Q: The target is the PqqA binding protein of Xanthomonas campestris pv. campestris: MSTISRDSCPALRAGVRLQHDRARDQWVLLAPERVVELDDIALVVAQRYDGTQSLAQIAQTLAAEFDADASEIETDVIELTTTLHQKRLLRL

The starting binder is an antibody Fv: VH: QVQLQESGPGLVKPSQTLSLTCSFSGFSLTKRPSGFGWIRQPSGKGLEWLAHITSKGNKYYNPSLKSRLTISKDTSKNQVSLKITSVTAADTAVYFCARDLFNTPIFGSWGQGTLVTVSS VL: DIQMTQSTSSLSASVGDRVTITCRASQSINKKLNWYQQKPGKAVKLLIYWASKLQSGVPSRFSGSGSGTDYTLTISSLQQEDFATYFCQQYYSNPPTFGQGTKLEIK

Structure prediction before any mutation:
């Protein structure tokens, strides 16, 4: 698998989509082979995967919105994105 | 979906130390290192922020209470704790724990709270 | 400490009404303001962060606005489940501080 870096511009893999499971009041990534549940932090990040924004750009935007440390958010974004990529949910 | 549950003594006598524990759980994918805060609410009153511990262990306290507060996190037990020393009736409140967003005092997930009464 | 004032402690409204709840900071907080919803017996819910950003999973009838010292939470068409207490909270400076709350009651 490709290594995720701050310059990666991920998008959801074909057939993967972000969906609200209303019965459980929870957001998921639905894939043909699995369902992956997201917490509020993962959801905020995953909503920004559009294939054109780098992880550094996503982190910068979130840092401005939350008034948070951009380098710490970037670390969190890279770690989460790596996990989702390892689960075959993303394309680079 | 992070779930948070506060646990406390219910009743504490004045001058004692109040100890609170917050147990957190979630599915393993999204259970990342997180920051947590403690907020309290006296009956019929507003909310008061007490303390915040970041995902890296940095600790922040309400300056008006700082000398009495200790926040800690035990990741192996999925727990965050708060201690308040030398309690008085003014410390009677519902105590909430909450998970932050990106190590900020923006609290996306809250527990249901636990009532602590300080009384002789 | 930055004081957060919600001038209305209780507000009566009917289902379908447009409701506005206000919050004033004692100094400019540069839009670093959250809105929370509290119902008895339920966990507090984050609605709005950064004055106007809707938290994921929150209905689009909720919106926030404001700048400087003056902020508002708006519910465009009140639903039965929206009867609750609403708190603003600044995160511009330590300590973060909350307004005293506005209780939204059925008319």
């Amino acid at each position: 698998m490709s290594t995720i870096s701050r310059d990666s511009c991920p998008a959801l893999r074909a057939g993967v989509r972000l969906q609200h499971d209303r019965a459980r009041d929870q957001w998921v990534l639905l894939a043909p082979e699995r369902v992956v549940e997201l917490d509020d932090i993962a959801l905020v990040v995953a909503q920004r995967y559009d294939g054109t924004q780098s992880l550094a750009q996503i982190a910068q935007t979130l840092a401005a919105e939350f008034d948070a440390d951009a380098s710490e958010i970037e670390t969190d974004v890279i770690e989460l994105t790596t996990t989702l990529h390892q689960k075959r949910l993303l394309r680079l | 979906q992070v779930q948070l549950q506060e646990s406390g003594p219910g009743l504490v006598k004045p001058s004692q130390t109040l100890s609170l524990t917050c147990s957190f759980s979630g599915f393993s994918l999204t259970k990342r290192p997180s920051g947590f805060g403690w907020i309290r609410q006296p009956s019929g009153k507003g909310l008061e922020w007490l303390a915040h511990i970041t995902s890296k262990g940095n600790k922040y306290y309400n300056p008006s209470l700082k000398s009495r507060l200790t926040i800690s996190k035990d990741t192996s037990k999925n727990q965050v704790s708060l201690k308040i020393t030398s309690v008085t009736a003014a410390d009677t409140a519902v105590y909430f724990c909450a998970r932050d967003l990106f190590n900020t005092p923006i609290f996306g997930s809250w527990g249901q709270g636990t009532l602590v009464t300080v009384s002789s | 400490d930055i004081q957060m004032t919600q001038s209305t402690s209780s507000l009566s409204a009917s289902v379908g009404d447009r409701v506005t709840i206000t919050c004033r900071a004692s100094q400019s907080i540069n839009k670093k303001l959250n809105w929370y919803q509290q119902k008895p017996g339920k966990a507090v819910k984050l609605l709005i962060y950064w004055a106007s950003k809707l938290q994921s999973g929150v209905p689009s009838r909720f919106s926030g606005s404001g700048s400087g010292t003056d902020y508002t939470l708006t519910i465009s068409s009140l639903q039965q489940e929206d009867f609750a207490t609403y708190f603003c909270q600044q995160y511009y400076s330590n300590p973060p501080t909350f307004g005293q709350g506005t209780k939204l009651e059925i008319k």

Where do they meet?

A: At a largely helical target patch, where hydrophobic Ile41, Val44, Phe66 and Ile73 lie among acidic Asp39, Asp40, Glu65, Asp67 and Asp76. All structures and changes in binding here are computed, not measured. Binder residues are marked heavy or light and numbered sequentially along each chain; the rest are the target's.

Q: The first step changes heavy threonine 104 to serine and light tyrosine 49 to asparagine. The CDR-H3 threonine rests against Phe66 and Ala68; the framework tyrosine hydrogen-bonds to Glu65 and touches it and Phe66. What's the likely effect?

A: A predicted gain in binding, so both carry forward. Heavy Ser104 hydrogen-bonds to the backbone of Phe66 and Asp67, and light Asn49 to that of Glu65. Small polar groups may suit this exposed backbone, though this step cannot apportion the credit.

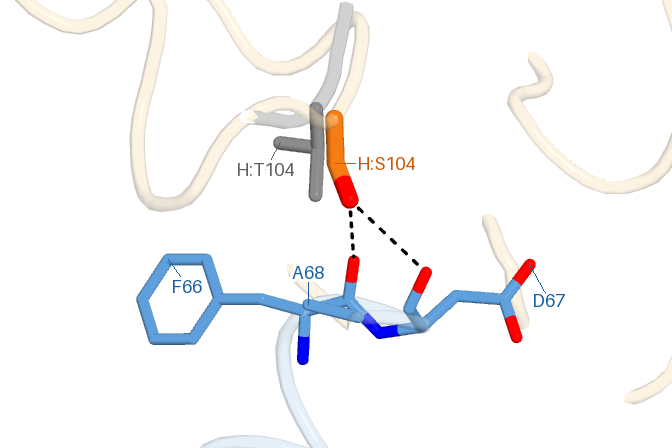
Heavy threonine 104 to serine beside Phe66, Asp67 and Ala68, with the old side chain gray, the new orange and target residues blue. Dashes in these pictures mark polar contacts in a single prediction; the description keeps to bonds found in a majority of the models.

Q: In CDR-H3, heavy Arg99 forms salt bridges with Asp39 and Asp40 and touches Ile41, while heavy Ile106 meets Phe66. Does changing heavy arginine 99 to tyrosine and heavy isoleucine 106 to methionine leave binding better or worse than in the best design so far?

A: Worse, by prediction. Heavy Tyr99 lies against Asp40 and Ile41, and heavy Met106 still meets Phe66. Losing a positive charge beside the aspartates is a plausible cause, but neither edit is isolated.

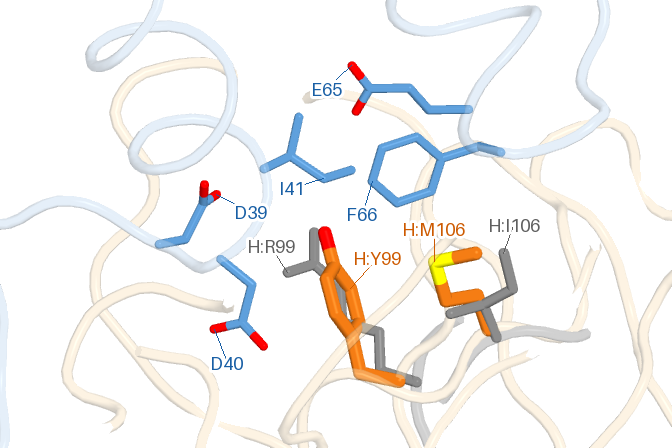
Heavy arginine 99 to tyrosine and heavy isoleucine 106 to methionine, with Asp39, Asp40, Ile41 and Phe66.

Q: Light Tyr91, in CDR-L3, hydrogen-bonds to the Glu65 backbone and touches Asp67. Would changing light tyrosine 91 to tryptophan make it bind less well?

A: Yes, less well in the model. Tryptophan keeps the Asp67 contact without the hydrogen bond. Its larger ring may be hard to accommodate here.

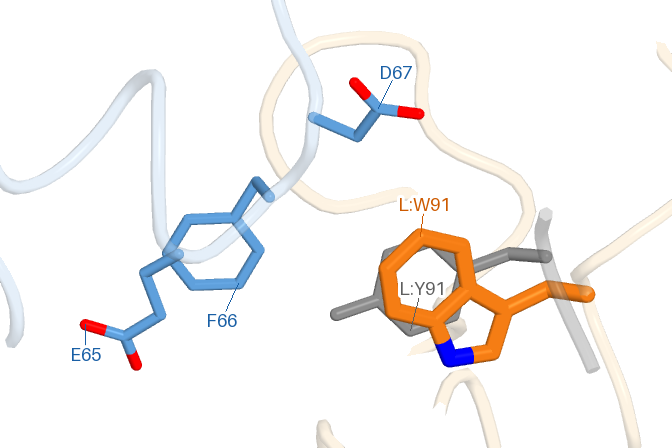
Light tyrosine 91 to tryptophan, with Glu65, Phe66 and Asp67.

Q: Heavy Lys31, in CDR-H1, has no lasting target contact. Judge heavy lysine 31 to glutamate: does binding drop?

A: Yes, predicted binding drops. The glutamate just grazes Asp39, and heavy Arg99 loses its salt bridge to Asp40. A negative charge is probably unwelcome near this acidic surface.

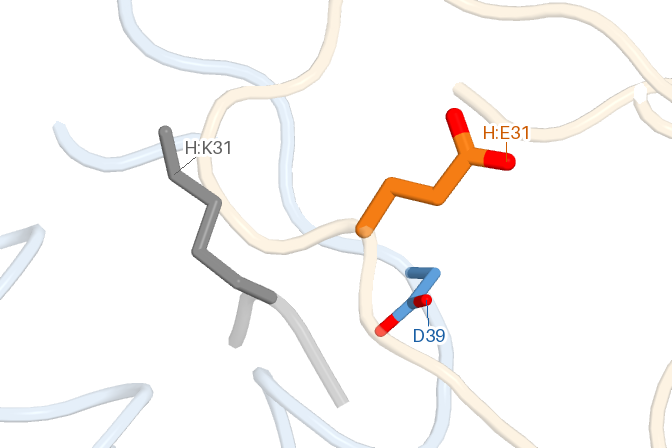
Heavy lysine 31 to glutamate near Asp39, with the old binder laid onto the new pose.

Q: Light Asn49 bonds to the Glu65 backbone and touches Phe66. What verdict would you give light asparagine 49 to tyrosine?

A: Unfavourable; computed binding goes down. Tyrosine touches Phe66 and hydrogen-bonds to Arg48, but the Glu65 backbone bond goes, as does heavy Ser104's bond to Asp67. This reversal suggests that asparagine contributes to the first step's gain, perhaps by fitting better among its present neighbours.

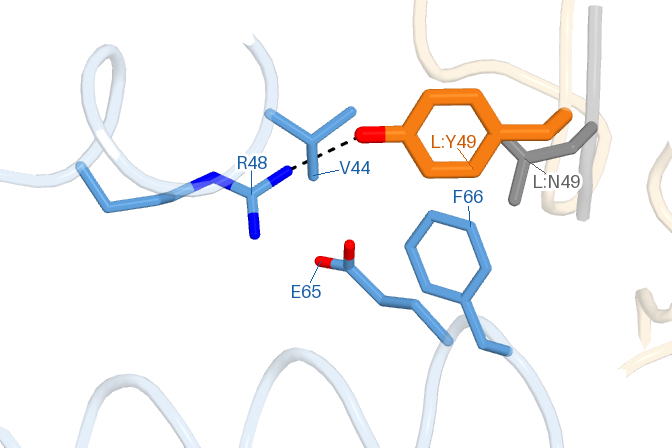
Light asparagine 49 to tyrosine, with Val44, Arg48, Glu65 and Phe66.

Q: Light Trp50, in CDR-L2, leans on Ala64 and Glu65. If I skip light tryptophan 50 to lysine, do I miss a better binder?

A: No, binding is expected to decline. Lysine hydrogen-bonds to the Ala64 backbone and touches Glu65, but light Lys53 loses its salt bridge to Glu65. The broad ring may support this patch better than another flexible, charged chain.

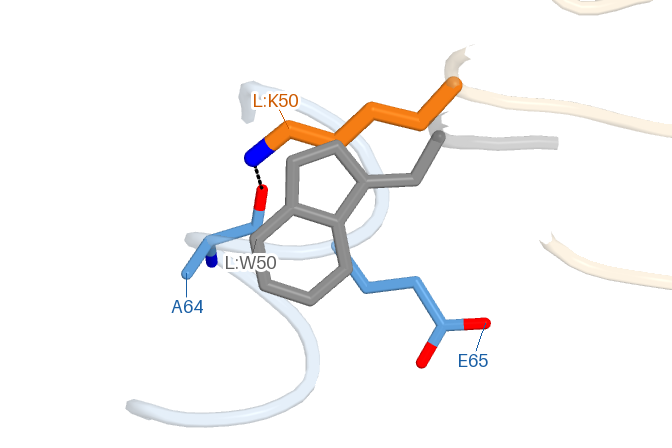
Light tryptophan 50 to lysine, with Ala64 and Glu65.

Q: Back at light Asn49, against Phe66 and the Glu65 backbone, what's the likely effect of light asparagine 49 to lysine?

A: A large predicted loss. Lysine forms a salt bridge with Glu65 and still touches Phe66, yet heavy-chain contacts with Glu72, Asp76 and Leu80 disappear. The long, charged side chain may win its local partner by shifting the wider interface.

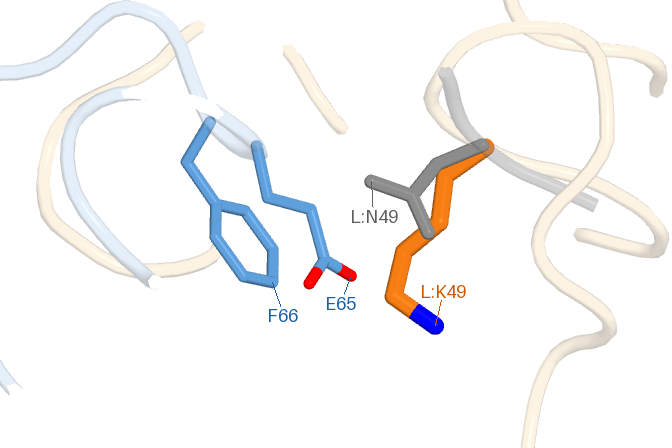
Light asparagine 49 to lysine, with Glu65 and Phe66.

Q: Light Tyr91 still holds the Glu65 backbone and touches Asp67. Tell me whether light tyrosine 91 to serine leaves binding better or worse.

A: Neither; modelled binding looks about equal, and tyrosine stays. Serine only brushes Asp67. Both replacements give up the hydrogen bond, so bulk seems the better explanation for tryptophan's penalty.

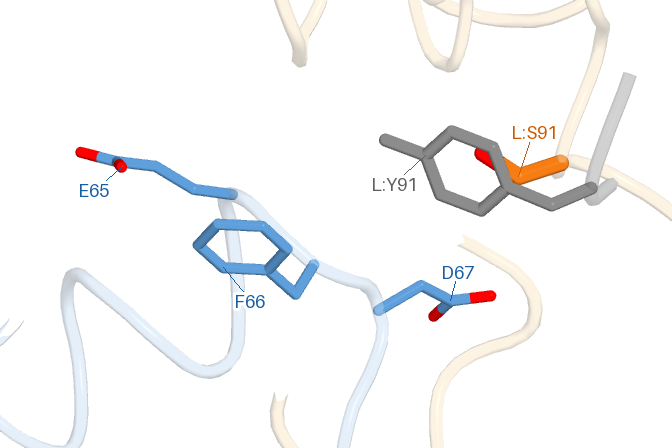
Light tyrosine 91 to serine, with Glu65, Phe66 and Asp67.

Q: Heavy Phe27, in CDR-H1, touches Glu37. Light Ser56, in CDR-L2, touches Trp27 and Leu43 and hydrogen-bonds to Gln47. Would heavy phenylalanine 27 to asparagine with light serine 56 to isoleucine bind less well than the best design so far?

A: No, about as well by prediction, so neither is kept. Heavy Asn27 hydrogen-bonds to Glu37, and light Ile56 nestles against Leu18, Trp27, Leu43 and Gln47. Lost light-chain polar contacts with Gln47 and Glu65 may offset these additions.

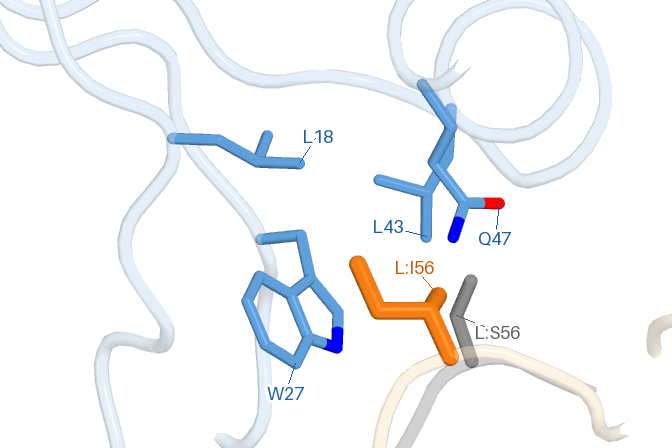
Light serine 56 to isoleucine, with Leu18, Trp27, Leu43 and Gln47.

Q: Heavy Ser34, in CDR-H1, has no consistent target partner. Judge heavy serine 34 to alanine: does binding drop?

A: No, it holds steady in the model, and serine stays. Alanine finds no partner either; both are probably too short to engage the target.

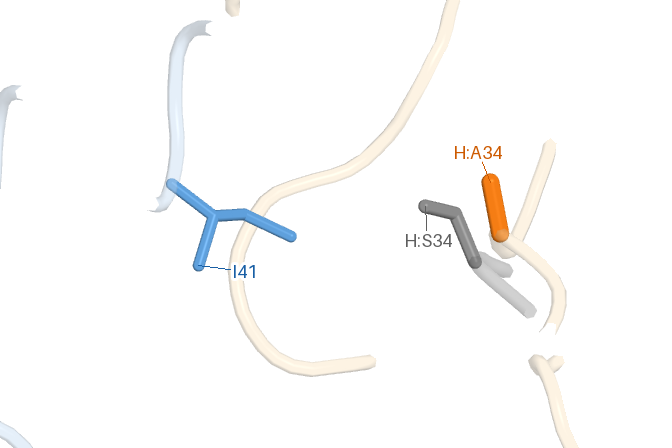
Heavy serine 34 to alanine, with Ile41.

Q: Light Lys32, in CDR-L1, forms a salt bridge with Asp67, while light Asn49 meets Glu65 and Phe66. What's your verdict on light lysine 32 to arginine with light asparagine 49 to tyrosine?

A: Neutral; predicted binding is flat, and neither carries forward. Light Arg32 leaves Asp67 to hydrogen-bond with the Ala64 backbone. Light Tyr49 bonds to Arg48 and touches Glu65 and Phe66. Since tyrosine alone fares worse, arginine appears to compensate, though the contacts don't show clearly how.

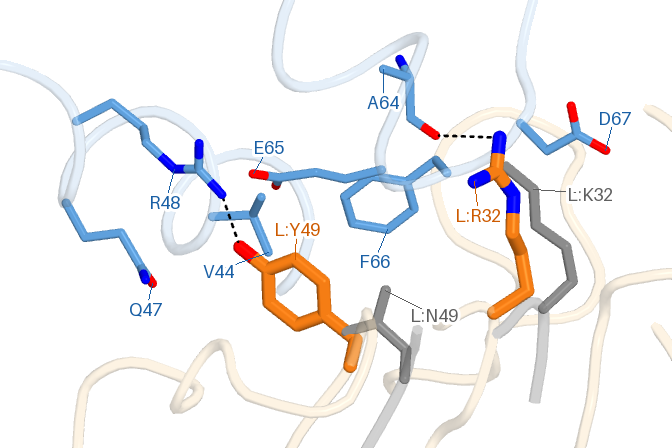
Light lysine 32 to arginine and light asparagine 49 to tyrosine, with Arg48, Ala64, Glu65, Phe66 and Asp67.

Q: Heavy Pro33, in CDR-H1, makes no sustained target contact. If I skip heavy proline 33 to glycine, do I miss a better binder?

A: Yes, keep it; it is predicted to bind better and becomes the best design so far. Glycine has no regular partner either, but heavy Leu29 now reaches Leu38 and Ala42. A freer backbone may let the loop settle against the target. Light Asn49 loses its Glu65 backbone bond, so that bond seems dispensable.

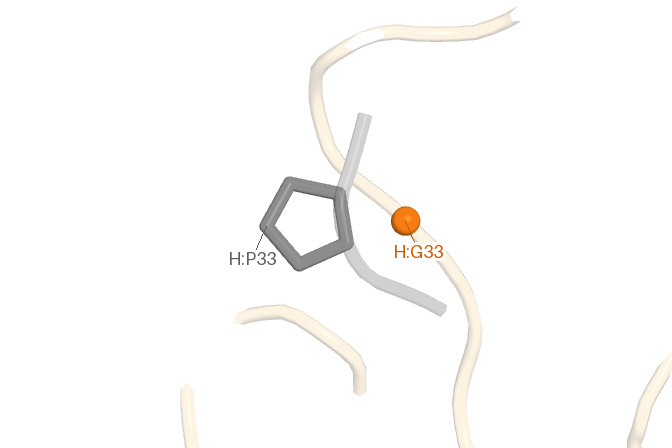
Heavy proline 33 to glycine, with no target residue close enough to draw.

Q: Next door, heavy Ser34 still lacks a target partner. What's the likely effect of heavy serine 34 to arginine?

A: A gain in computed binding, so it carries forward. Arginine forms a salt bridge with Asp40 and lies against Ile41, although heavy Arg99 lets go of Asp39 and heavy Ser109 loses its bond to Asp40. It probably supplies the reach and charge that serine and alanine lack. Whether it needs the neighbouring glycine is untested.

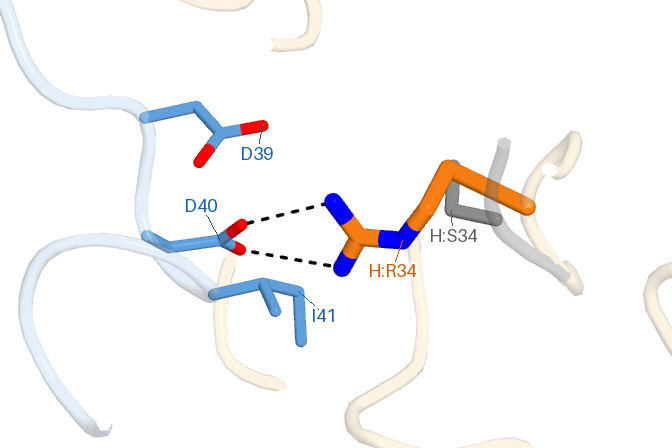
Heavy serine 34 to arginine, with Asp39, Asp40 and Ile41.

Q: Light Lys32 retains its salt bridge to Asp67. Does light lysine 32 to asparagine leave binding better or worse?

A: Neither; predicted binding is about equal, and lysine stays. Asparagine merely skims Ala64 and Asp67, suggesting that this salt bridge adds little.

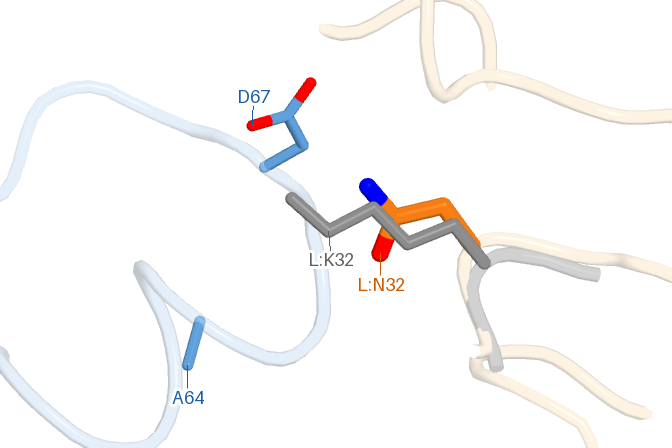
Light lysine 32 to asparagine, with Ala64 and Asp67.

Q: Which design is best overall?

A: The one with heavy Gly33, heavy Arg34, heavy Ser104 and light Asn49. It is predicted to bind far better than the start, with a confidently modelled interface: VH: QVQLQESGPGLVKPSQTLSLTCSFSGFSLTKRGRGFGWIRQPSGKGLEWLAHITSKGNKYYNPSLKSRLTISKDTSKNQVSLKITSVTAADTAVYFCARDLFNSPIFGSWGQGTLVTVSS VL: DIQMTQSTSSLSASVGDRVTITCRASQSINKKLNWYQQKPGKAVKLLINWASKLQSGVPSRFSGSGSGTDYTLTISSLQQEDFATYFCQQYYSNPPTFGQGTKLEIK

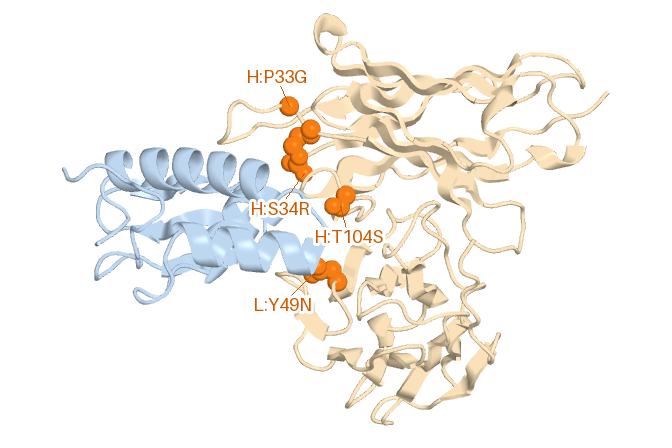
The whole final complex, target pale blue and binder pale orange, with side chains that differ from the start as orange spheres.

Q: What does this target want from a binder?

A: The predictions favour a hydrophobic centre flanked by well-placed positive charges. Heavy Leu101, heavy Phe102 and heavy Ile106 cover Phe66, though none is tested alone. Heavy Arg34 and heavy Arg99 pair with Asp40, and heavy Arg32 with Asp76. Flexibility at heavy 33 appears to help heavy Leu29 make contact.

Along Glu65 to Asp67, they favour small polar residues at light 49 and possibly heavy 104, and tryptophan over lysine at light 50. Light 32 is more tolerant. They argue against an acid at heavy 31, extra bulk at light 91, probably losing the charge at heavy 99, and especially lysine at light 49: even on this acidic site, a new salt bridge need not improve predicted binding.